The target is a thioesterase superfamily protein from Eubacteriales.

Target sequence: MIEPYERKTNYYETDQMAIIHHSNYVRYLEEARLYYMEQFGLPYRYVEEQGILIPVLGVSVEYKKSIVYGDTIVVQQWIDSFSPVKFSMCYEIRNKETGELHATATSKHCFVDKNLSPIRLRKGYPQIYEKFKSAAEQDREALDRRKKEQ

Starting minibinder sequence: GYLAELGDGLEPYIAIFDKNGKILLEATFDKEDKNIKDLIKNDADFVKFLSDTEVLLKTEKGKYYIVDMKKKKIELKQ

Here is the predicted structure of the unmutated complex.
Amino acid sequence: MIEPYERKTNYYETDQMAIIHHSNYVRYLEEARLYYMEQFGLPYRYVEEQGILIPVLGVSVEYKKSIVYGDTIVVQQWIDSFSPVKFSMCYEIRNKETGELHATATSKHCFVDKNLSPIRLRKGYPQIYEKFKSAAEQDREALDRRKKEQ
Amino acid sequence: GYLAELGDGLEPYIAIFDKNGKILLEATFDKEDKNIKDLIKNDADFVKFLSDTEVLLKTEKGKYYIVDMKKKKIELKQ
């Protein structure tokens, strides 16, 4: 797996009790996903310049422990499923200092052109397809190692 | 028309979609299946539905395969 995405919480993200409002977790996932794609040579701007859009089809977040203002979070993420037409990601949001698990999440995505029509990713964009495939394979290998160490 | 997209990522994969981008059928297949390997290697594409769950695909080399998307079985059409 790649290095986790890291960021500090911001005051404007909190409610009146200095707890990070649950709606911001989805934004953290997007930030982390953009970072993830950059690590595999797939910056979002580059992918879009090729005529490929990656819309979000769904997001699920399970809240475990509140994040408090001033905390720094780390987001560990990986491709959970991948095909030429769609992929999904899993996420773990942890406290950097304590290692405490704040949330788990998933997201689902597809590949479309600017008209939101399906594309032939493997055939039409083989270099982009191979980078996604490589990332998914690297993540699967890392997950298998993590399971063996438990 | 209808379109087939095939992939060899984590698991061999086939999807069939309509002209509007809706996925009508999709399945993963056994990575050791010689027929799925041939379909992917030779860029197979959609020919027609044979039933609600079966499709005919044709490779660039002219081979026809009957693919049962529900049972996940692939037969070379002789």
């Amino acid at each position: 797996m790649i290095e986790p995405y890291e960021r500090k919480t911001n005051y404007y993200e909190t409610d009146q009790m200095a707890i990070i409002h649950h709606s911001n977790y989805v934004r953290y996932l997007e930030e982390a996903r953009l970072y993830y794609m950059e690590q595999f040579g797939l910056p979002y701007r580059y992918v879009e310049e090729q005529g490929i859009l990656i819309p979000v089809l769904g997001v699920s977040v399970e809240y475990k422990k509140s994040i408090v203002y001033g905390d720094t979070i780390v987001v560990q993420q990986w491709i959970d499923s991948f095909s030429p037409v769609k992929f999904s990601m899993c996420y773990e949001i942890r406290n950097k200092e304590t290692g405490e698990l704040h949330a788990t999440a998933t997201s689902k995505h597809c590949f479309v052109d600017k008209n939101l029509s399906p594309i032939r990713l493997r055939k039409g964009y083989p270099q982009i397809y191979e980078k996604f495939k490589s990332a998914a394979e690297q993540d699967r290998e890392a997950l298998d190692r993590r399971k063996k160490e438990q | 028309g209808y379109l087939a997209e095939l992939g060899d990522g984590l698991e061999p994969y086939i999807a069939i979609f309509d002209k509007n981008g809706k996925i009508l059928l999709e399945a993963t297949f056994d990575k050791e299946d010689k027929n799925i390997k041939d379909l992917i290697k030779n860029d197979a594409d959609f020919v027609k539905f044979l039933s609600d769950t079966e499709v005919l695909l044709k490779t660039e080399k002219g081979k026809y395969y009957i693919v049962d998307m529900k049972k996940k079985k692939i037969e070379l059409k002789q």

All structures and binding effects described here are computed predictions, not laboratory results.

How does the binder swap G9->H, at a loop glycine whose backbone hydrogen-bonds to target Y129, change affinity?

It probably lowers it sharply. The binder no longer docks convincingly, perhaps because this loop needs glycine's small size or backbone freedom. The starting design remains the template, the best design so far, on which each round builds.

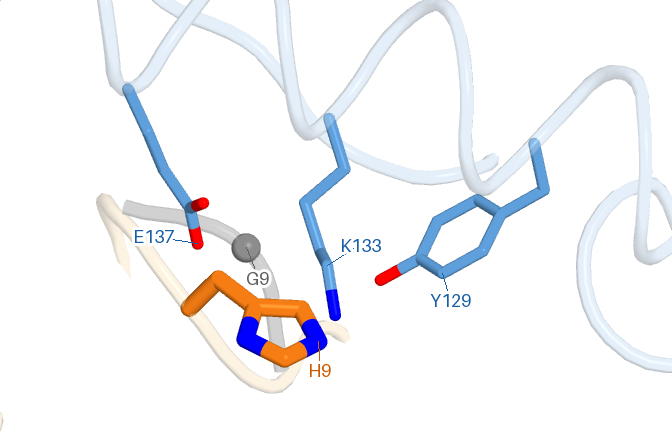
G9->H beside target Y129, K133 and E137, with the old side chain gray, the new one orange and target residues blue. Here and below, any dashes link polar atoms that lie close in one sampled model; the description keeps to bonds found in a majority of the models.

How would binding shift if the binder took on D8->I, replacing a loop aspartate that hydrogen-bonds to target Y129 and forms a salt bridge with target K133?

It would likely weaken greatly, so D8 stays. No reliable bound arrangement emerges. Isoleucine's side chain can form neither a hydrogen bond nor a salt bridge, which plausibly leaves the loop unanchored.

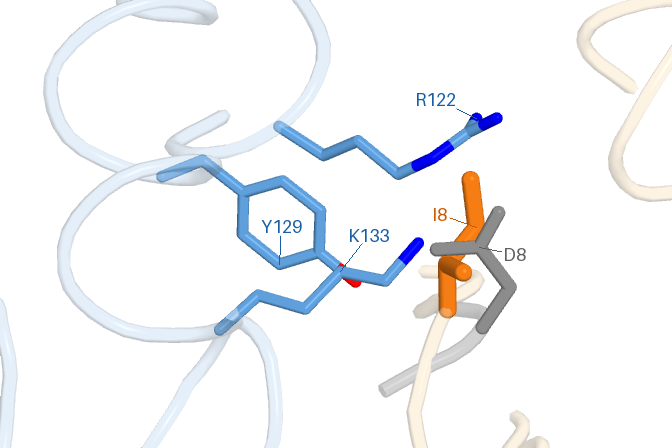
D8->I laid onto the template's pose, with target R122, Y129 and K133.

Does I40->D, at a binder helix position whose backbone hydrogen-bonds to target R122, bring about stronger binding than the template's?

No, predicted binding weakens, and the binder's placement becomes uncertain. An acid near an arginine may look attractive, but aspartate favors helices poorly and may unsettle the backbone that makes the bond. I40 stays.

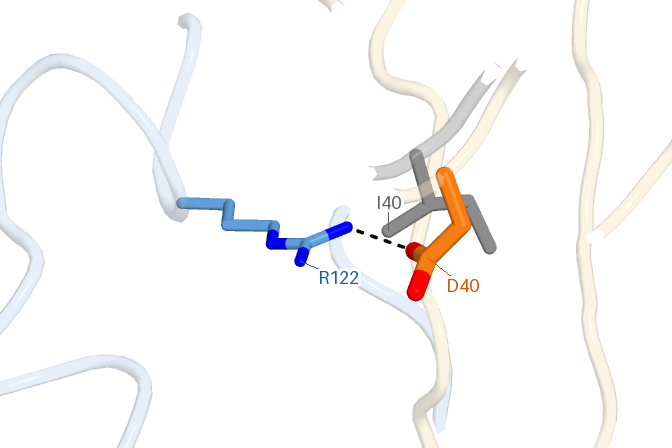
I40->D next to target R122.

What does A15->I, at a position in the binder's second strand with no steady target contact, do to affinity?

It probably lowers it a great deal, so A15 is kept. The complex has no dependable pose, and no lost contact of A15 explains this. The larger, branched side chain may crowd its neighbors.

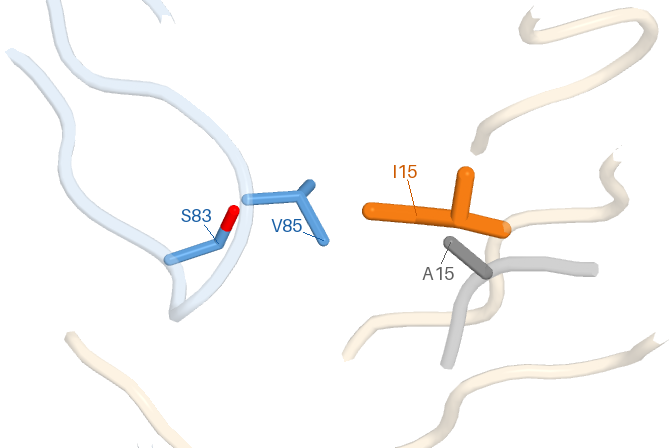
A15->I with target S83 and V85.

How would binding respond to D45->E, which lengthens an acid in the binder's fourth strand that pairs with target R120?

It would probably not shift, and D45 stays. The glutamate gives up the salt bridge and only grazes target K123, while binder E5 stops resting against R120. These contacts seem dispensable in this template.

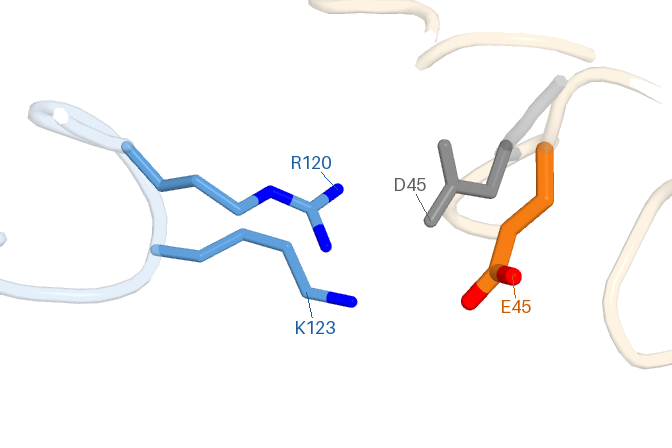
D45->E with target R120 and K123.

Does L3->Y, replacing a leucine in the binder's first strand that lies against target R120, give stronger binding?

No; predicted binding about matches that of the template, which keeps L3. Tyrosine lies against the same arginine, and binder G9 loses its hydrogen bond to target Y129. The ring finds no new partner, which may be why it adds nothing.

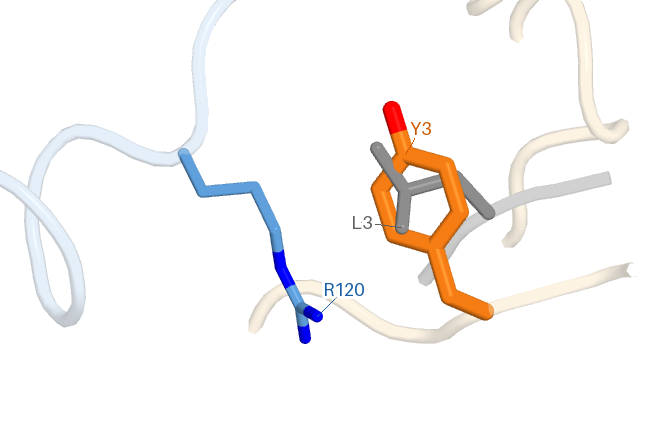
L3->Y beside target R120.

How does affinity change with L10->I, in a binder loop where leucine nestles among target S81, A136, E137 and R140?

It probably falls, so L10 stays. Isoleucine reaches only A136 and R140, and binder G9 loses its bond to target Y129. Branching nearer the backbone seems to fit this patch less well, despite similar size and hydrophobicity.

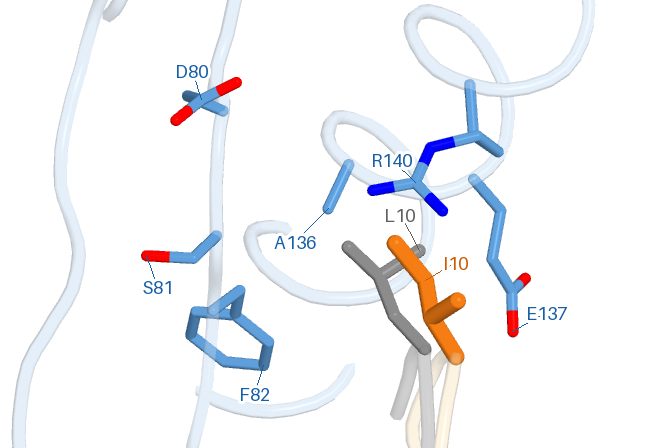
L10->I among target D80, S81, F82, A136, E137 and R140.

How would binding shift with L3->W, putting tryptophan where the binder's first-strand leucine meets target R120?

It would probably strengthen, and W3 enters the template. Tryptophan covers target P118 as well as R120. Its broad ring system likely spans a surface that leucine and tyrosine cannot, outweighing the lost contacts of binder G9 with target Y129 and binder L10 with target A136.

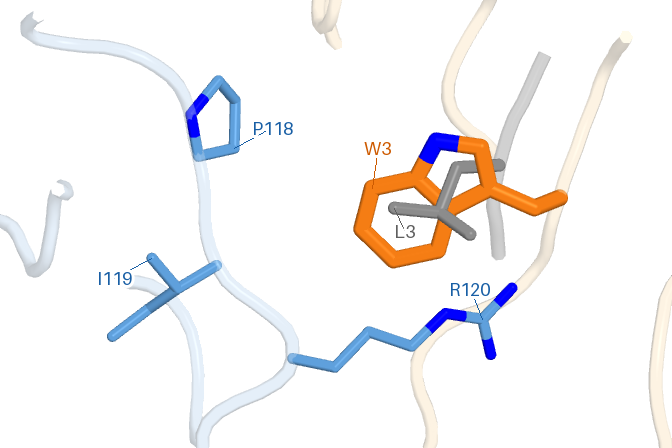
L3->W with target P118, I119 and R120.

Does K34->P, at a binder helix position with no lasting target contact, bring about stronger binding?

No; binding is expected to match the template's, and K34 stays. Proline makes no steady contact either. It often disrupts helices, but this position appears to tolerate it.

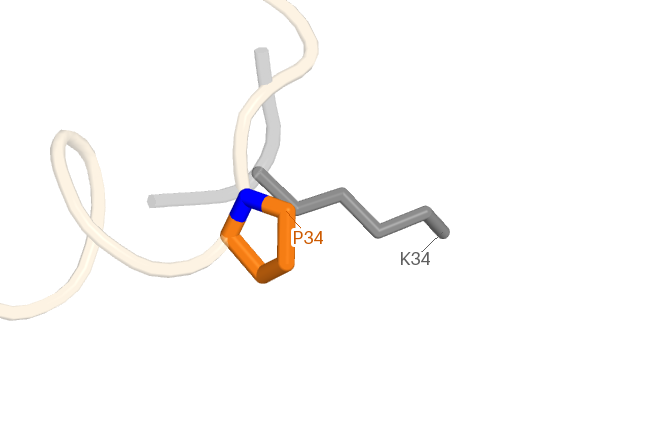
K34->P, with no target residue close enough to draw.

How does E26->D, shortening the acid in the binder's third strand that pairs with target K86, change affinity?

It probably lowers it, so E26 stays. The salt bridge survives, but binder Y13 trades target P84 for K86, while binder L10 gains target S81 and A136. These mixed changes give no clear explanation, though the shorter acid may pull the binder into a poorer position.

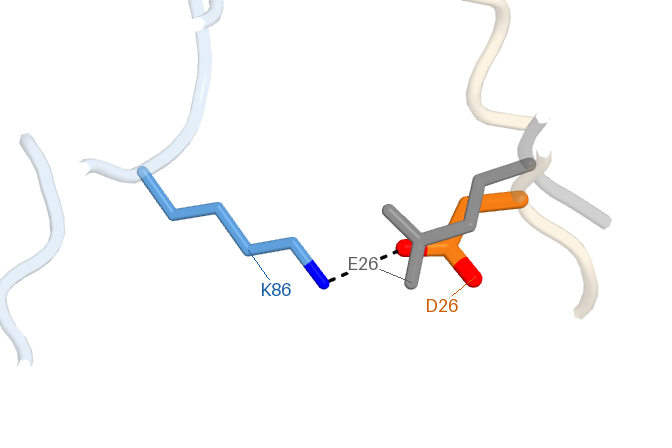
E26->D beside target K86.

What would happen to binding with F17->M, replacing a ring in the binder's second strand that rests on target V85 and P118?

It would probably strengthen, and M17 joins W3 in the template. Methionine touches only V85, while binder E5 regains a salt bridge with target R120. With W3 already covering P118, a flexible side chain may let the surrounding interface settle better.

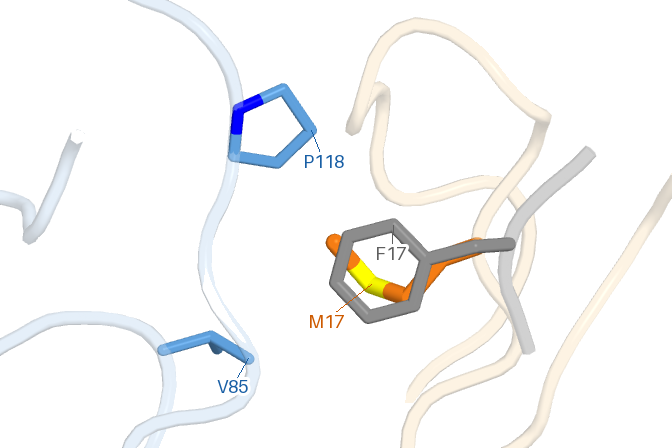
F17->M with target V85 and P118.

Does I40->L, at the binder helix residue that now only brushes target R122, strengthen binding?

No; modelled binding is about level with the template's, so I40 stays. The leucine's backbone hydrogen-bonds to R122, and that arginine switches its salt bridge from binder D43 to binder D8. The gains and losses seem to cancel.

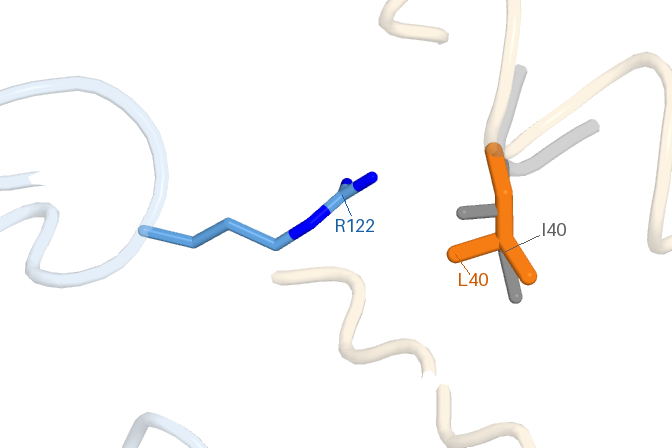
I40->L next to target R122.

How does D43->Y change affinity, given that this binder loop aspartate forms a salt bridge with target R122 and leans on target K123?

It probably raises it, and Y43 is carried forward. Tyrosine lies against both residues, and binder L10 gains target S81 and A136. Binder A4 and E5 lose polar links to target R120, as does binder E11 to target R140. Arginine and lysine offer long carbon stems as well as charge, so packing a ring against them may repay those losses.

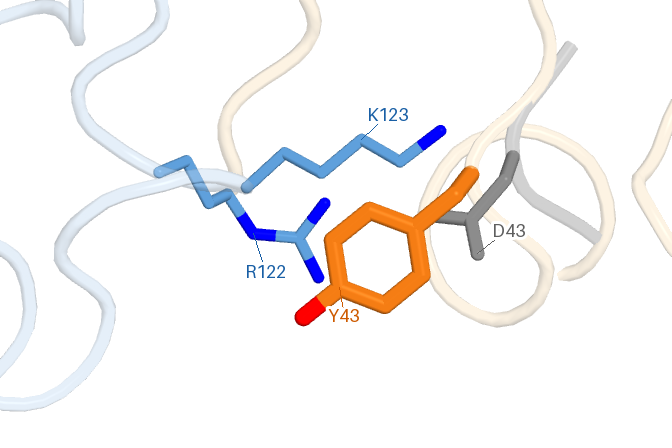
D43->Y with target R122 and K123.

How would binding shift if the binder took on G9->W, at the loop glycine whose backbone bonds to target Y129 in the current template?

It would likely weaken, so G9 stays. Tryptophan touches target S81, F82, K133, A136 and E137, but binder L10 loses S81, A136 and E137. The ring appears to displace its neighbor, and, as with histidine, the loop seems to accommodate bulk poorly.

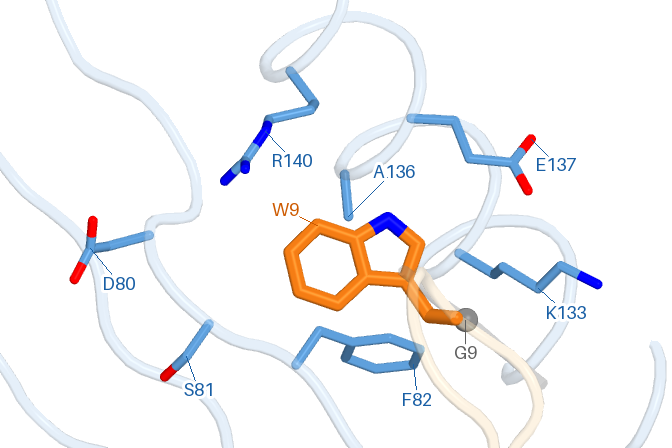
G9->W among target S81, F82, K133, A136, E137 and R140.

Does E5->K give stronger binding, where the binder's first-strand glutamate lies against target P84, V85 and R120 and hydrogen-bonds to the backbone of target R122?

No, predicted binding weakens severely, and E5 stays. The binder finds no trustworthy position. Lysine's side chain cannot accept that hydrogen bond, and its positive charge is probably repelled by the nearby arginines.

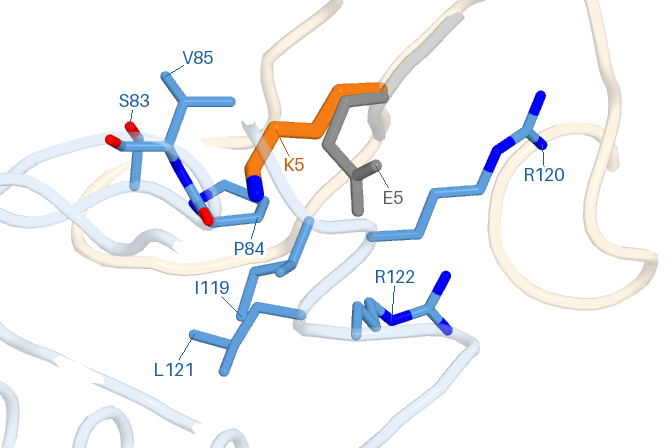
E5->K laid onto the template's pose, with target P84, V85, R120 and R122 among the residues drawn.

What does I40->Y, at the binder helix position whose backbone again bonds to target R122, do to affinity?

It probably lowers it, so I40 stays. The backbone bond persists and binder D8 gains a salt bridge with R122, but D8 stops packing against target K133 and binder L10 slips off target S81 and A136. The ring may nudge the binder aside, whereas the smaller, aliphatic leucine is tolerated.

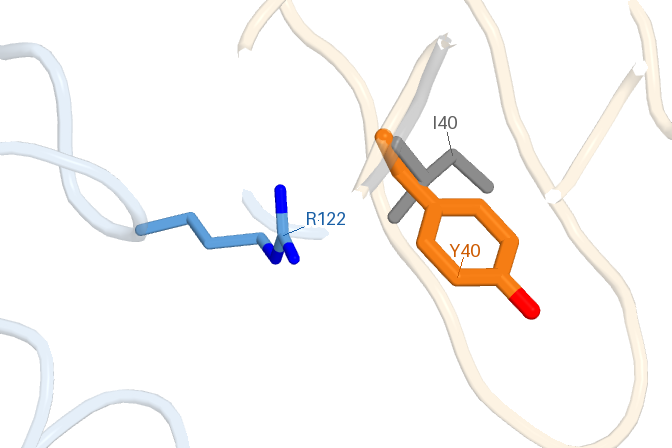
I40->Y next to target R122.

How would binding respond to E26->W, replacing the binder's third-strand salt-bridge partner for target K86?

It would likely weaken drastically, and E26 stays. No convincing complex is predicted. Tryptophan removes the charge and adds bulk; taken with the aspartate round, this suggests that both charge and reach matter here.

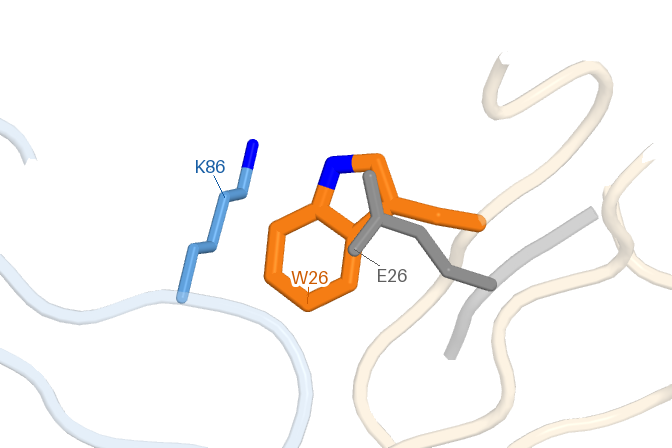
E26->W beside target K86.

Does Y43->F, removing the hydroxyl from the binder loop tyrosine that lies against target R122 and K123, bring about stronger binding?

No, computed binding is far weaker, so Y43 stays. Phenylalanine holds no steady contact, and binder D45 and E60 lose their salt bridges to target R120 and K123, respectively, although binder L6 and D8 gain links to R122. A polar group, which aspartate also has, may help position this loop, but no specific bond to the hydroxyl is evident.

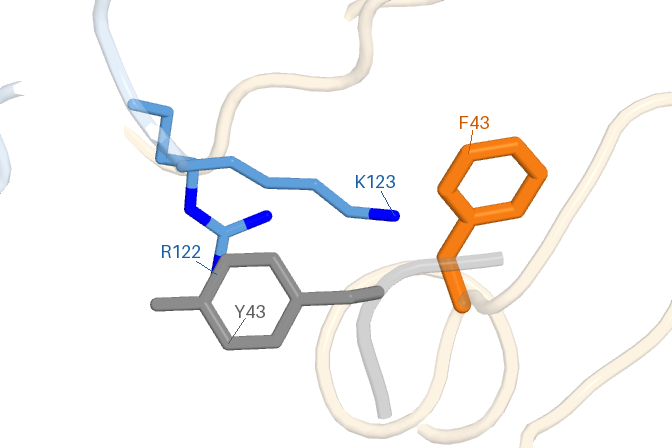
Y43->F with target R122 and K123.

Which design comes out best overall?

It is the template carrying L3->W, F17->M and D43->Y. It is predicted to bind far better than the starting design, with a confidently modelled interface.

Final sequence: GYWAELGDGLEPYIAIMDKNGKILLEATFDKEDKNIKDLIKNYADFVKFLSDTEVLLKTEKGKYYIVDMKKKKIELKQ

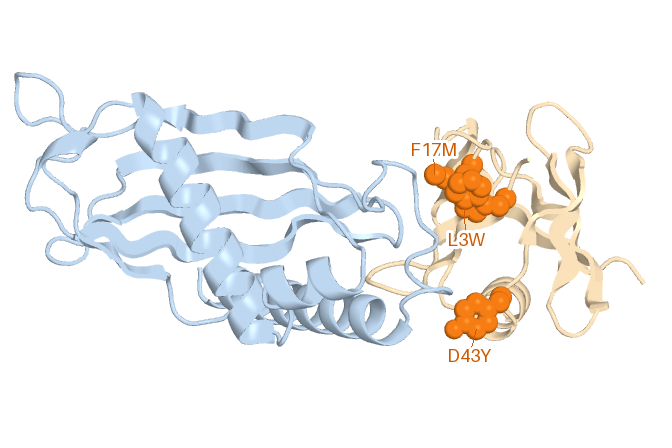
The whole final complex, with the target pale blue, the binder pale orange and the side chains that differ from the start as orange spheres.

What does this target want from a binder?

The predictions favor well-placed acids facing its basic residues: binder E5 by target R120 and the backbone of R122, binder D8 at target Y129 and K133, and binder E26, at full glutamate length, opposite target K86. They also favor particular rings, with binder W3 across target P118 and R120, and binder Y43 against target R122 and K123. Elsewhere they prefer flexible M17 on target V85, and leucine at binder position 10 against target S81, A136, E137 and R140. Binder Y13 covers target S83 to V85, though no swap tests it.

On the binder, the predictions argue against bulk at positions 9 and 15, a positive charge at 5, hydrophobic replacements for the acids at 8 and 26, and phenylalanine at 43. Position 40 does best with isoleucine or leucine, and worse with aspartate or tyrosine. Extra contacts at one residue do not ensure stronger predicted binding, so each swap is best judged together with what its neighbors gain or lose.